# Designing a nanobody against a Variovorax MJ0042 family finger-like domain-containing protein

Target sequence: MALEKMLEVLRERLDVEKARDSQKAVWQAFWNEAQKESGKPIPCPFCFVHTNQVNRIIPLPNEGKVARGRCEVCRNEYRWPDADA

Starting nanobody, numbered sequentially along the chain: QVQLQESGGGLVQAGGSLRLSCAASGSVFNIFYTGWYRQAPGKEREFVAAILRSGLTVYADSVKGRFTISRDNAKNTVYLQMNSLKPEDTAVYYCAVVLLDPSGEEYWGQGTQVTVSS

Predicted structure:
Amino acid sequence: MALEKMLEVLRERLDVEKARDSQKAVWQAFWNEAQKESGKPIPCPFCFVHTNQVNRIIPLPNEGKVARGRCEVCRNEYRWPDADA
Amino acid sequence: QVQLQESGGGLVQAGGSLRLSCAASGSVFNIFYTGWYRQAPGKEREFVAAILRSGLTVYADSVKGRFTISRDNAKNTVYLQMNSLKPEDTAVYYCAVVLLDPSGEEYWGQGTQVTVSS
């Protein structure tokens, strides 16, 4: 599963930012949409919690076996293991 | 402080339609988003649809293409148009809002029953 680790990291960030359960459900729905529709943004959890905006995480080059992404608006970086489990 | 009142639930045959309403009153200018959730007996509450302050919408996979969420800002009311209803849609439907303030206060309606007969 190529994106399971990314999802775990982004959901953990929602918890760190004190997202309500209802907010996490809405964020999850946008994540699910992005998996099914090319061109839909993978939503930045920080922006979602604090500004209620769906802002795109842009992929960055890997650092070895560590995948990376950065929100194009708030510029927070997210890192997760390469999906070669 | 926000008060929410759902309406529009009822009994309908499979394939039928209903429109739910969530009327908000009180300090409504601070609403971040409005969401619909549902809970069937013996199951956990699940997300159905949401409309953000910006007007952006999102749906659960199980209802996409059949349900439409919309908002009338003049009436502070959010609607859930439910088409092509299935017995699996039977549940108590709740609306919820979250406010913009730093605490992110969350308010829920009392729920409205939707029953879809086969």
């Amino acid at each position: 599963m190529a994106l399971e680790k990314m999802l775990e990291v982004l959901r953990e960030r929602l918890d760190v930012e004190k997202a309500r359960d209802s907010q996490k459900a809405v964020w999850q729905a946008f994540w699910n949409e992005a998996q099914k529709e090319s061109g839909k943004p993978i939503p930045c959890p920080f922006c979602f919690v604090h500004t209620n905006q769906v802002n795109r995480i842009i992929p960055l080059p890997n650092e070895g076996k560590v995948a990376r992404g950065r929100c194009e608006v708030c510029r927070n970086e997210y890192r997760w293991p390469d999906a070669d489990a | 402080q926000v008060q929410l009142q759902e309406s529009g639930g009822g009994l309908v045959q499979a394939g039928g339609s209903l429109r739910l309403s969530c009327a908000a009153s009180g300090s409504v200018f601070n609403i971040f988003y409005t969401g619909w959730y549902r809970q069937a007996p013996g199951k956990e509450r699940e997300f159905v649809a949401a409309i953000l302050r910006s007007g952006l919408t999102v749906y659960a996979d199980s209802v996409k293409g059949r349900f439409t969420i919309s908002r009338d800002n003049a009436k502070n009311t959010v609607y859930l148009q439910m088409n092509s209803l299935k017995p699996e849609d039977t549940a108590v439907y709740y609306c919820a809002v979250v406010l913009l303030d730093p605490s992110g206060e969350e308010y829920w309606g009392q729920g409205t029953q939707v029953t879809v007969s086969s």

Every structure and binding effect described here is a computed prediction, however plausible it looks.

## Round 1

Q: The binder's L52, in CDR2, rests against target F30, while E105 in CDR3 only grazes target R20. What does L52Y + E105H do?

A: The variant ranks worse than the starting design, which remains the incumbent. Y52 reaches target V26, F30 and V54, and H105 has no lasting contact. Despite gains elsewhere, binder F32 and Y33 lose hydrogen bonds to target N52 and S22. The larger ring may displace CDR1, though neither mutation is tested alone.

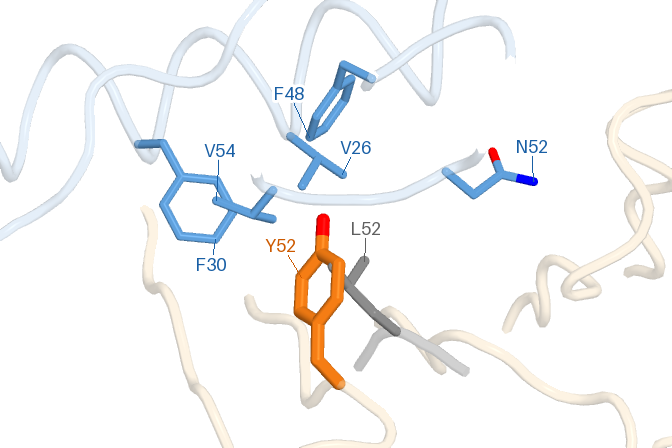
L52Y near target V26, F30, F48, N52 and V54, with the old side chain gray, the new one orange and target residues blue. These views use one predicted model apiece and draw its polar contacts as dashes; the description keeps to bonds found in a majority of the models.

## Round 2

Q: Binder T57 in CDR2 brushes target F30, and E106 in CDR3 hydrogen-bonds to target S22. How does T57N + E106Y fare?

A: Predicted affinity decreases sharply, and no reliable binding arrangement emerges. Replacing a hydrogen-bonding carboxylate with a bulky ring is a plausible cause, but T57N could contribute.

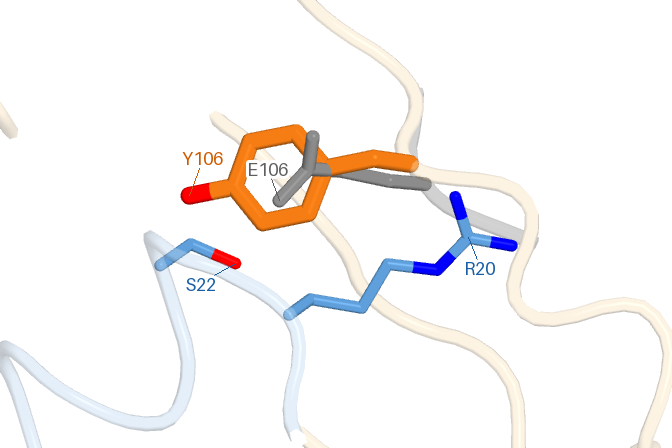
E106Y laid onto the earlier design's pose, beside target R20 and S22.

## Round 3

Q: What if E106P alone replaces that binder glutamate bonded to target S22?

A: The design ranks far worse, and its placement on the target is uncertain. Proline cannot hydrogen-bond through its side chain and also constrains the backbone. Either could be responsible.

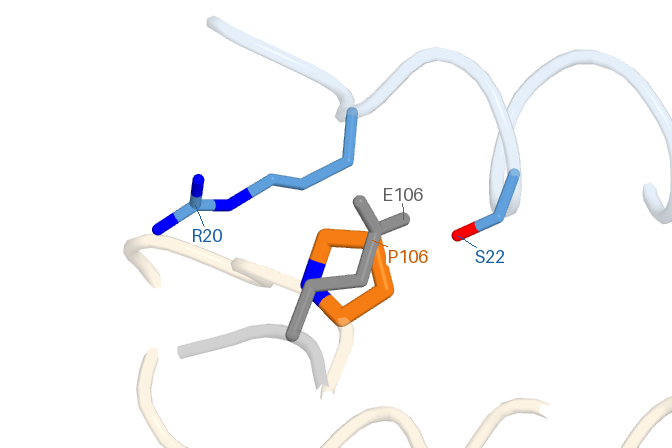
E106P superimposed on the earlier design's pose, with target R20 and S22.

## Round 4

Q: Binder G104, also in CDR3, forms a backbone hydrogen bond with target R20. What comes of G104P?

A: Predicted affinity increases, and the variant becomes the incumbent. P104 lies against target R20 and Q23, although the backbone bonds from binder positions 103 and 104 to R20 disappear. Added packing and a stiffer loop probably outweigh that loss.

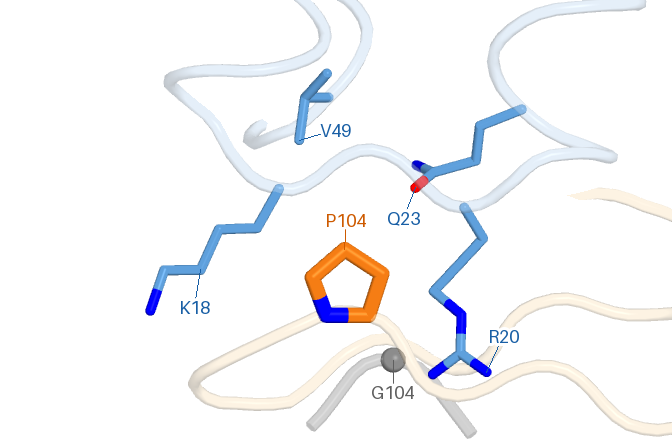
G104P among target K18, R20, Q23 and V49.

## Round 5

Q: In CDR1, binder F32 leans on target T51 and N52, with a backbone hydrogen bond to N52. Binder E106 touches target R20 and bonds to S22. Where does F32L + E106H land?

A: It ranks far worse than the incumbent. L32 keeps the N52 contacts but loses T51, and H106 holds on to nothing consistently. Given round 3, losing the glutamate is the likelier cause.

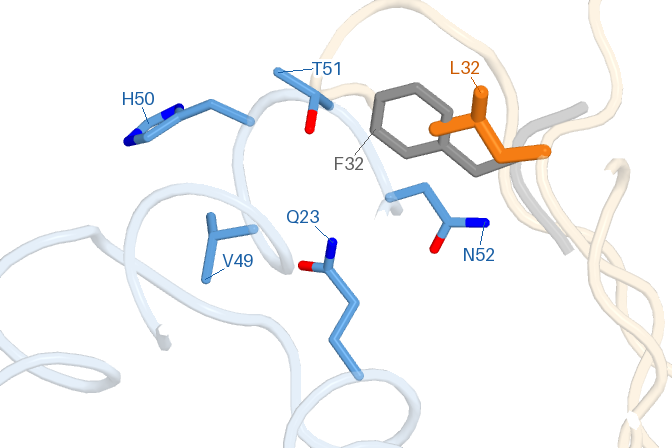
F32L with target Q23, V49, H50, T51 and N52.

## Round 6

Q: Binder V58 in CDR2 sits against A29 and F30 on a target helix, and binder F32 still meets target T51 and N52. What happens with F32L + V58S?

A: There is a large decrease in predicted affinity, with no dependable model of the complex. Small, polar serine would cover that hydrophobic patch poorly, though a share for F32L cannot be excluded.

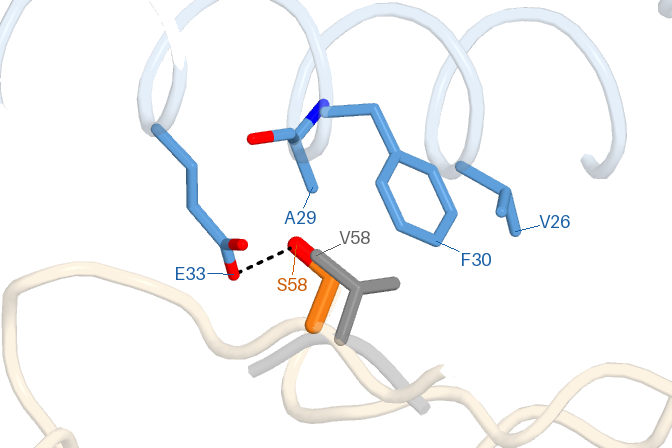
V58S facing target V26, A29, F30 and E33.

## Round 7

Q: Binder T57 makes only glancing contact with target F30. How does T57F compare with the incumbent?

A: It ranks worse. F57 remains at the fringe of F30, and the neighbouring binder L56 loses its contact with that ring. The mutation may disturb CDR2 locally while adding nothing itself.

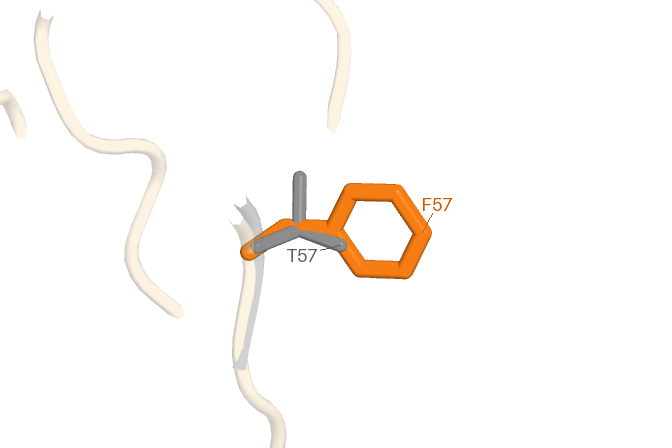
T57F, with no target residue near enough to draw.

## Round 8

Q: Binder R53 in CDR2 just brushes target N52. What is the effect of R53K?

A: Predicted affinity is essentially unchanged, so the incumbent stays. Lysine keeps the positive charge and the same faint contact, which probably explains the tolerance. New contacts from binder F32 to target H50 and binder V58 to target E33 bring no clear benefit.

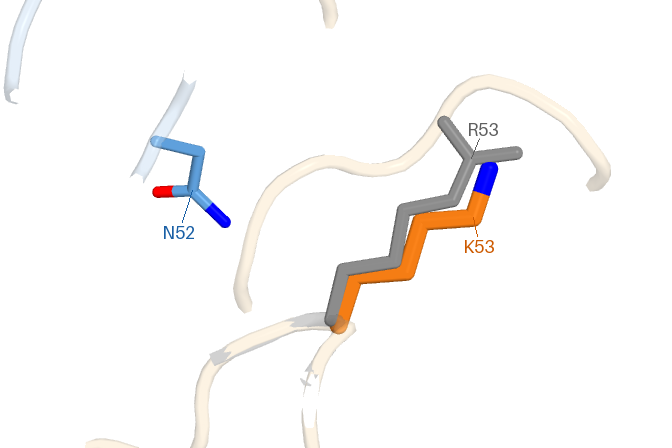
R53K beside target N52.

## Round 9

Q: What does V58L do to the binder's hydrophobic contact with target A29 and F30?

A: Predicted affinity decreases steeply, and the binder finds no convincing position. Leucine is also hydrophobic, but it is longer and branches differently. Together with round 6, this suggests a snug site suited to valine's shape.

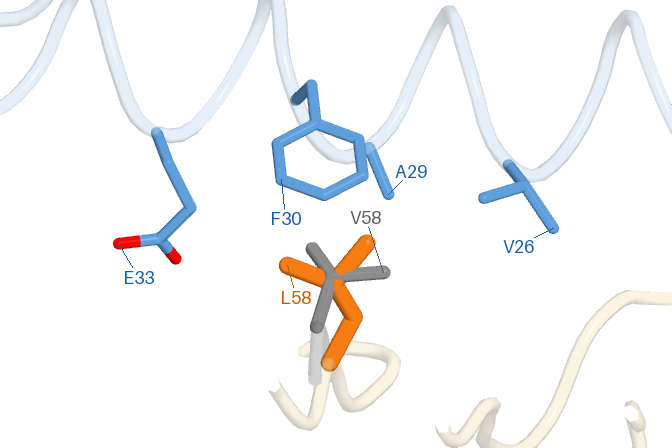
V58L opposite target V26, A29, F30 and E33.

## Round 10

Q: Binder Y33 in CDR1 hydrogen-bonds to target S22 and Q23 and lies against Q23 and V26. Binder V98 in CDR3 also touches Q23. What follows from Y33L + V98D?

A: The pair ranks better and is carried forward in the new incumbent. L33 contacts target V26, F48 and N52. D98 sits against target R20 and Q23, forming a salt bridge with R20 and a hydrogen bond with N52. Binder L100 now reaches target H50 and T51, while P104 loses target Q23.

Leucine seems suited to the hydrophobic surface and aspartate to the polar one beside it, but the credit cannot be divided between them.

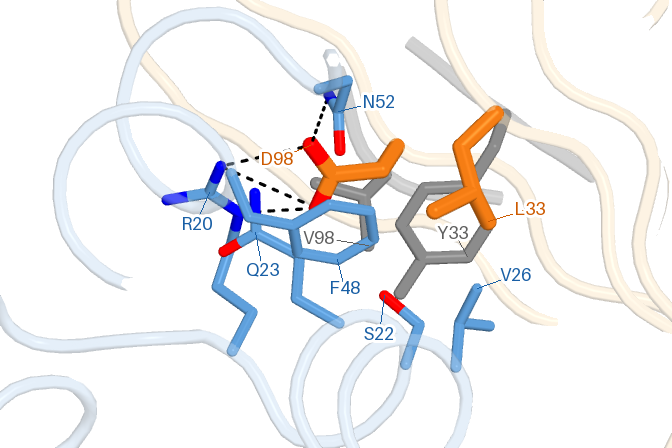
Y33L + V98D amid target R20, S22, Q23, V26, F48 and N52.

## Round 11

Q: Binder L52 now nestles against target F30 and F48, and binder P104 only skims target R20. How does L52R + P104G turn out?

A: It ranks far worse, with no trustworthy docking. Glycine at 104 was compatible with a defined complex earlier, so suspicion falls mainly on arginine, whose charge would be costly to bury. Undoing round 4 may add to the loss.

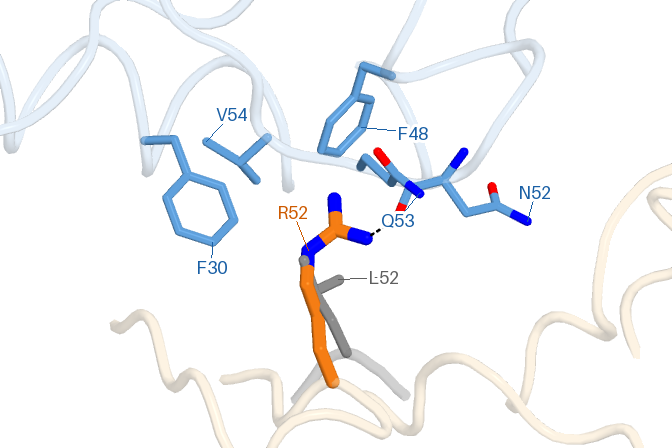
L52R surrounded by target F30, F48, N52, Q53 and V54.

## Round 12

Q: Binder L56 in CDR2 covers target F30 and V54. What does L56R bring?

A: The variant ranks about level with the incumbent and is not kept. R56 retains F30 and forms a salt bridge with target E33, but it gives up V54 and approaches the positive target K40. These effects plausibly cancel.

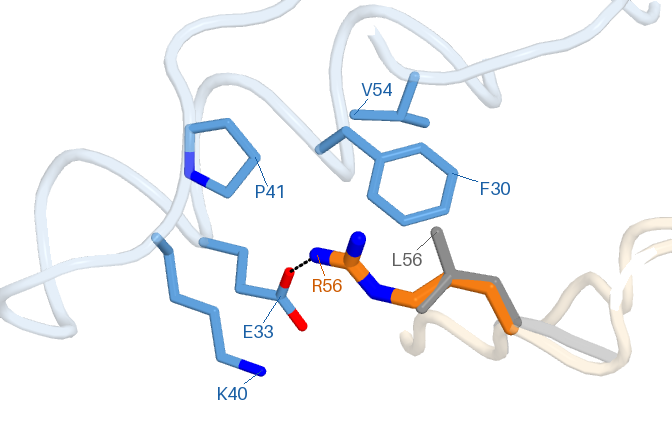
L56R with target F30, E33, K40, P41 and V54.

## Round 13

Q: With binder L56 on target F30 and V54, and binder E105 at the edge of target R20, what results from L56F + E105R?

A: Predicted affinity decreases. F56 has the same partners as leucine, R105 hardly meets R20, and binder L100 loses target H50. A positive charge near R20 could be unfavorable, but the contacts give no clear explanation.

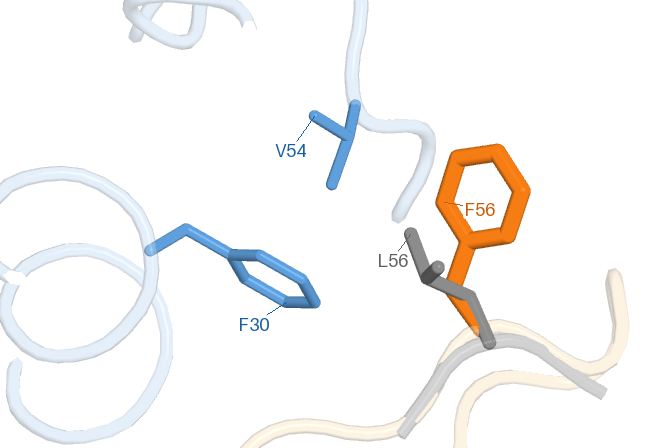
L56F next to target F30 and V54.

## Round 14

Q: Binder E106 touches target R20, hydrogen-bonds to S22 and to the backbone of D21 and S22, and sits close to D21's like charge. How does the shorter acid in E106D perform?

A: It ranks worse. D106 gains a salt bridge with R20 and keeps a bond to S22, but loses those backbone bonds. Binder L52, D98 and L100 also lose contacts with target F48, N52 and H50, respectively. Glutamate's reach appears to matter, since keeping its charge is not enough.

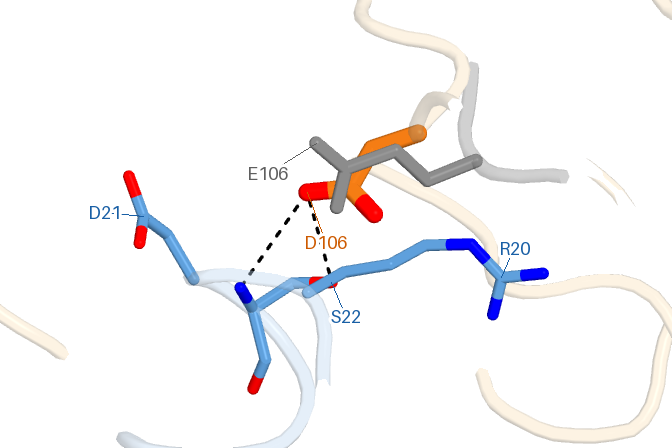
E106D near target R20, D21 and S22.

## Round 15

Q: Binder F32 now rests only on target N52, and L100 in CDR3 lies against target H50 and T51. What does F32G + L100Q give?

A: Predicted affinity increases, making this the incumbent. G32 scarcely touches N52. Q100 preserves the H50 and T51 contacts and adds hydrogen bonds to target N52 and the backbone of V49. Its amide probably suits this polar patch, and removing the ring may make room, but neither mutation is isolated.

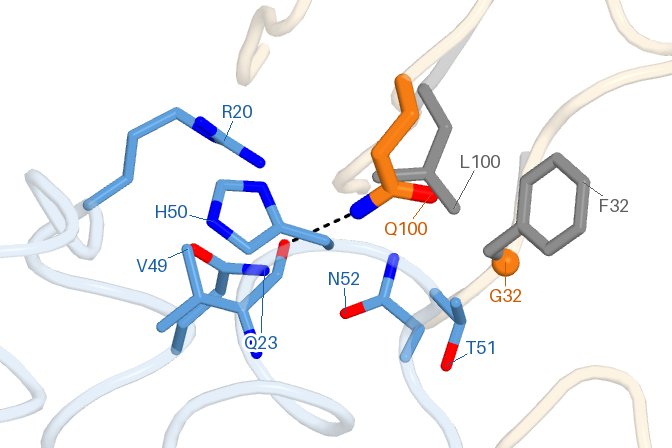
L100Q + F32G with target R20, Q23, V49, H50, T51 and N52.

## Round 16

Q: Binder T57 lies at the margin of target F30 and E33. What about T57W?

A: Predicted affinity holds roughly steady, and the incumbent is retained. W57 only brushes F30, so it probably points away from the interface. The contacts do not explain why tryptophan is tolerated when phenylalanine was not, though the surrounding design has changed.

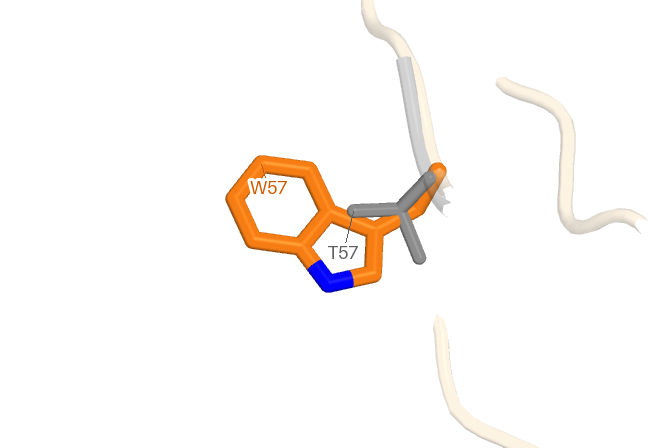
T57W, with no target residue close enough to be shown.

## Round 17

Q: Binder A50, at the start of CDR2, touches target V26. How does A50W rank?

A: It ranks far worse, and the bound arrangement becomes unreliable. A site where alanine's methyl group already meets the target helix probably has no room for tryptophan.

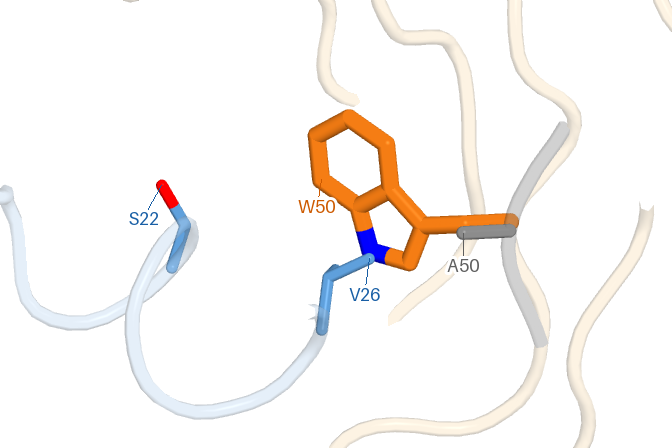
A50W by target S22 and V26.

## Round 18

Q: Binder G32 has only a faint contact with target N52. What does G32K change?

A: Predicted affinity decreases. K32 and binder Q100 both settle against N52, but binder Y37 loses its bond to the target S22 backbone, L52 loses target F48, and D98 no longer lies snugly against target R20. The long side chain may shift the binder enough to loosen more useful contacts.

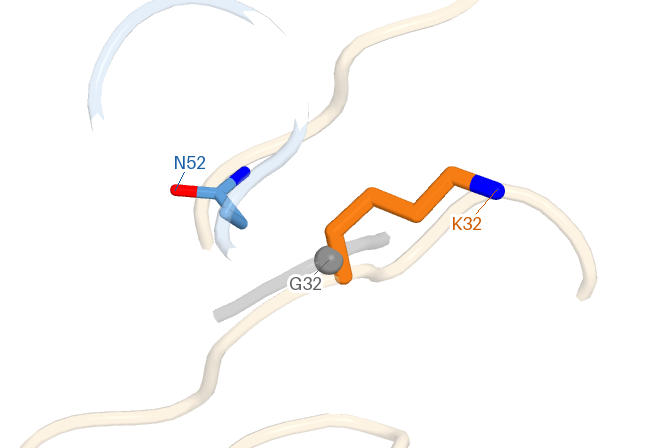
G32K alongside target N52.

## What the predictions favor for this target

The best design is the incumbent from round 15, carrying F32G + Y33L + V98D + L100Q + G104P. It ranks far better than the start, and its interface is predicted with confidence.

Final sequence: QVQLQESGGGLVQAGGSLRLSCAASGSVFNIGLTGWYRQAPGKEREFVAAILRSGLTVYADSVKGRFTISRDNAKNTVYLQMNSLKPEDTAVYYCAVDLQDPSPEEYWGQGTQVTVSS

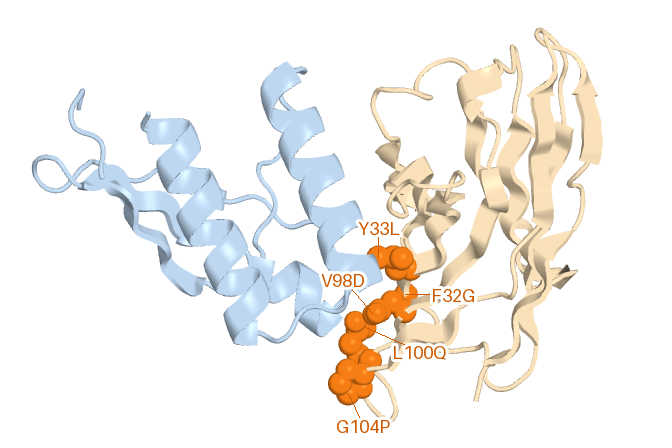
The whole final complex, with the target pale blue, the binder pale orange and side chains that differ from the start as orange spheres.

The predictions favor closely fitting hydrophobic side chains over target A25, V26, A29, F30, F48 and V54. Binder L33, F47, A50, L52, L56 and V58 supply them. Keep position 50 small, 58 as valine and 52 as leucine, and avoid extra bulk or charge there. Position 56 is more forgiving and accepts arginine.

Around target R20, S22 and Q23, they favor acids of the right length, with aspartate at binder position 98 and glutamate at 106. Every variant replacing E106 ranks worse. Proline is favored at 104, perhaps for loop shape, since its direct contacts fade in later designs. Along target V49 to N52, the preferred combination is a hydrogen-bonding glutamine at binder position 100 with glycine at 32, where lysine lowers predicted affinity.

The binder's framework also contributes in the model, although no round tests it. Y37 and W108 meet target S22, D61 pairs with target K36, and K64 pairs with target E33 and E37. Binder positions 53, 57 and 105 hardly reach the target, and no variant that changes them improves the ranking.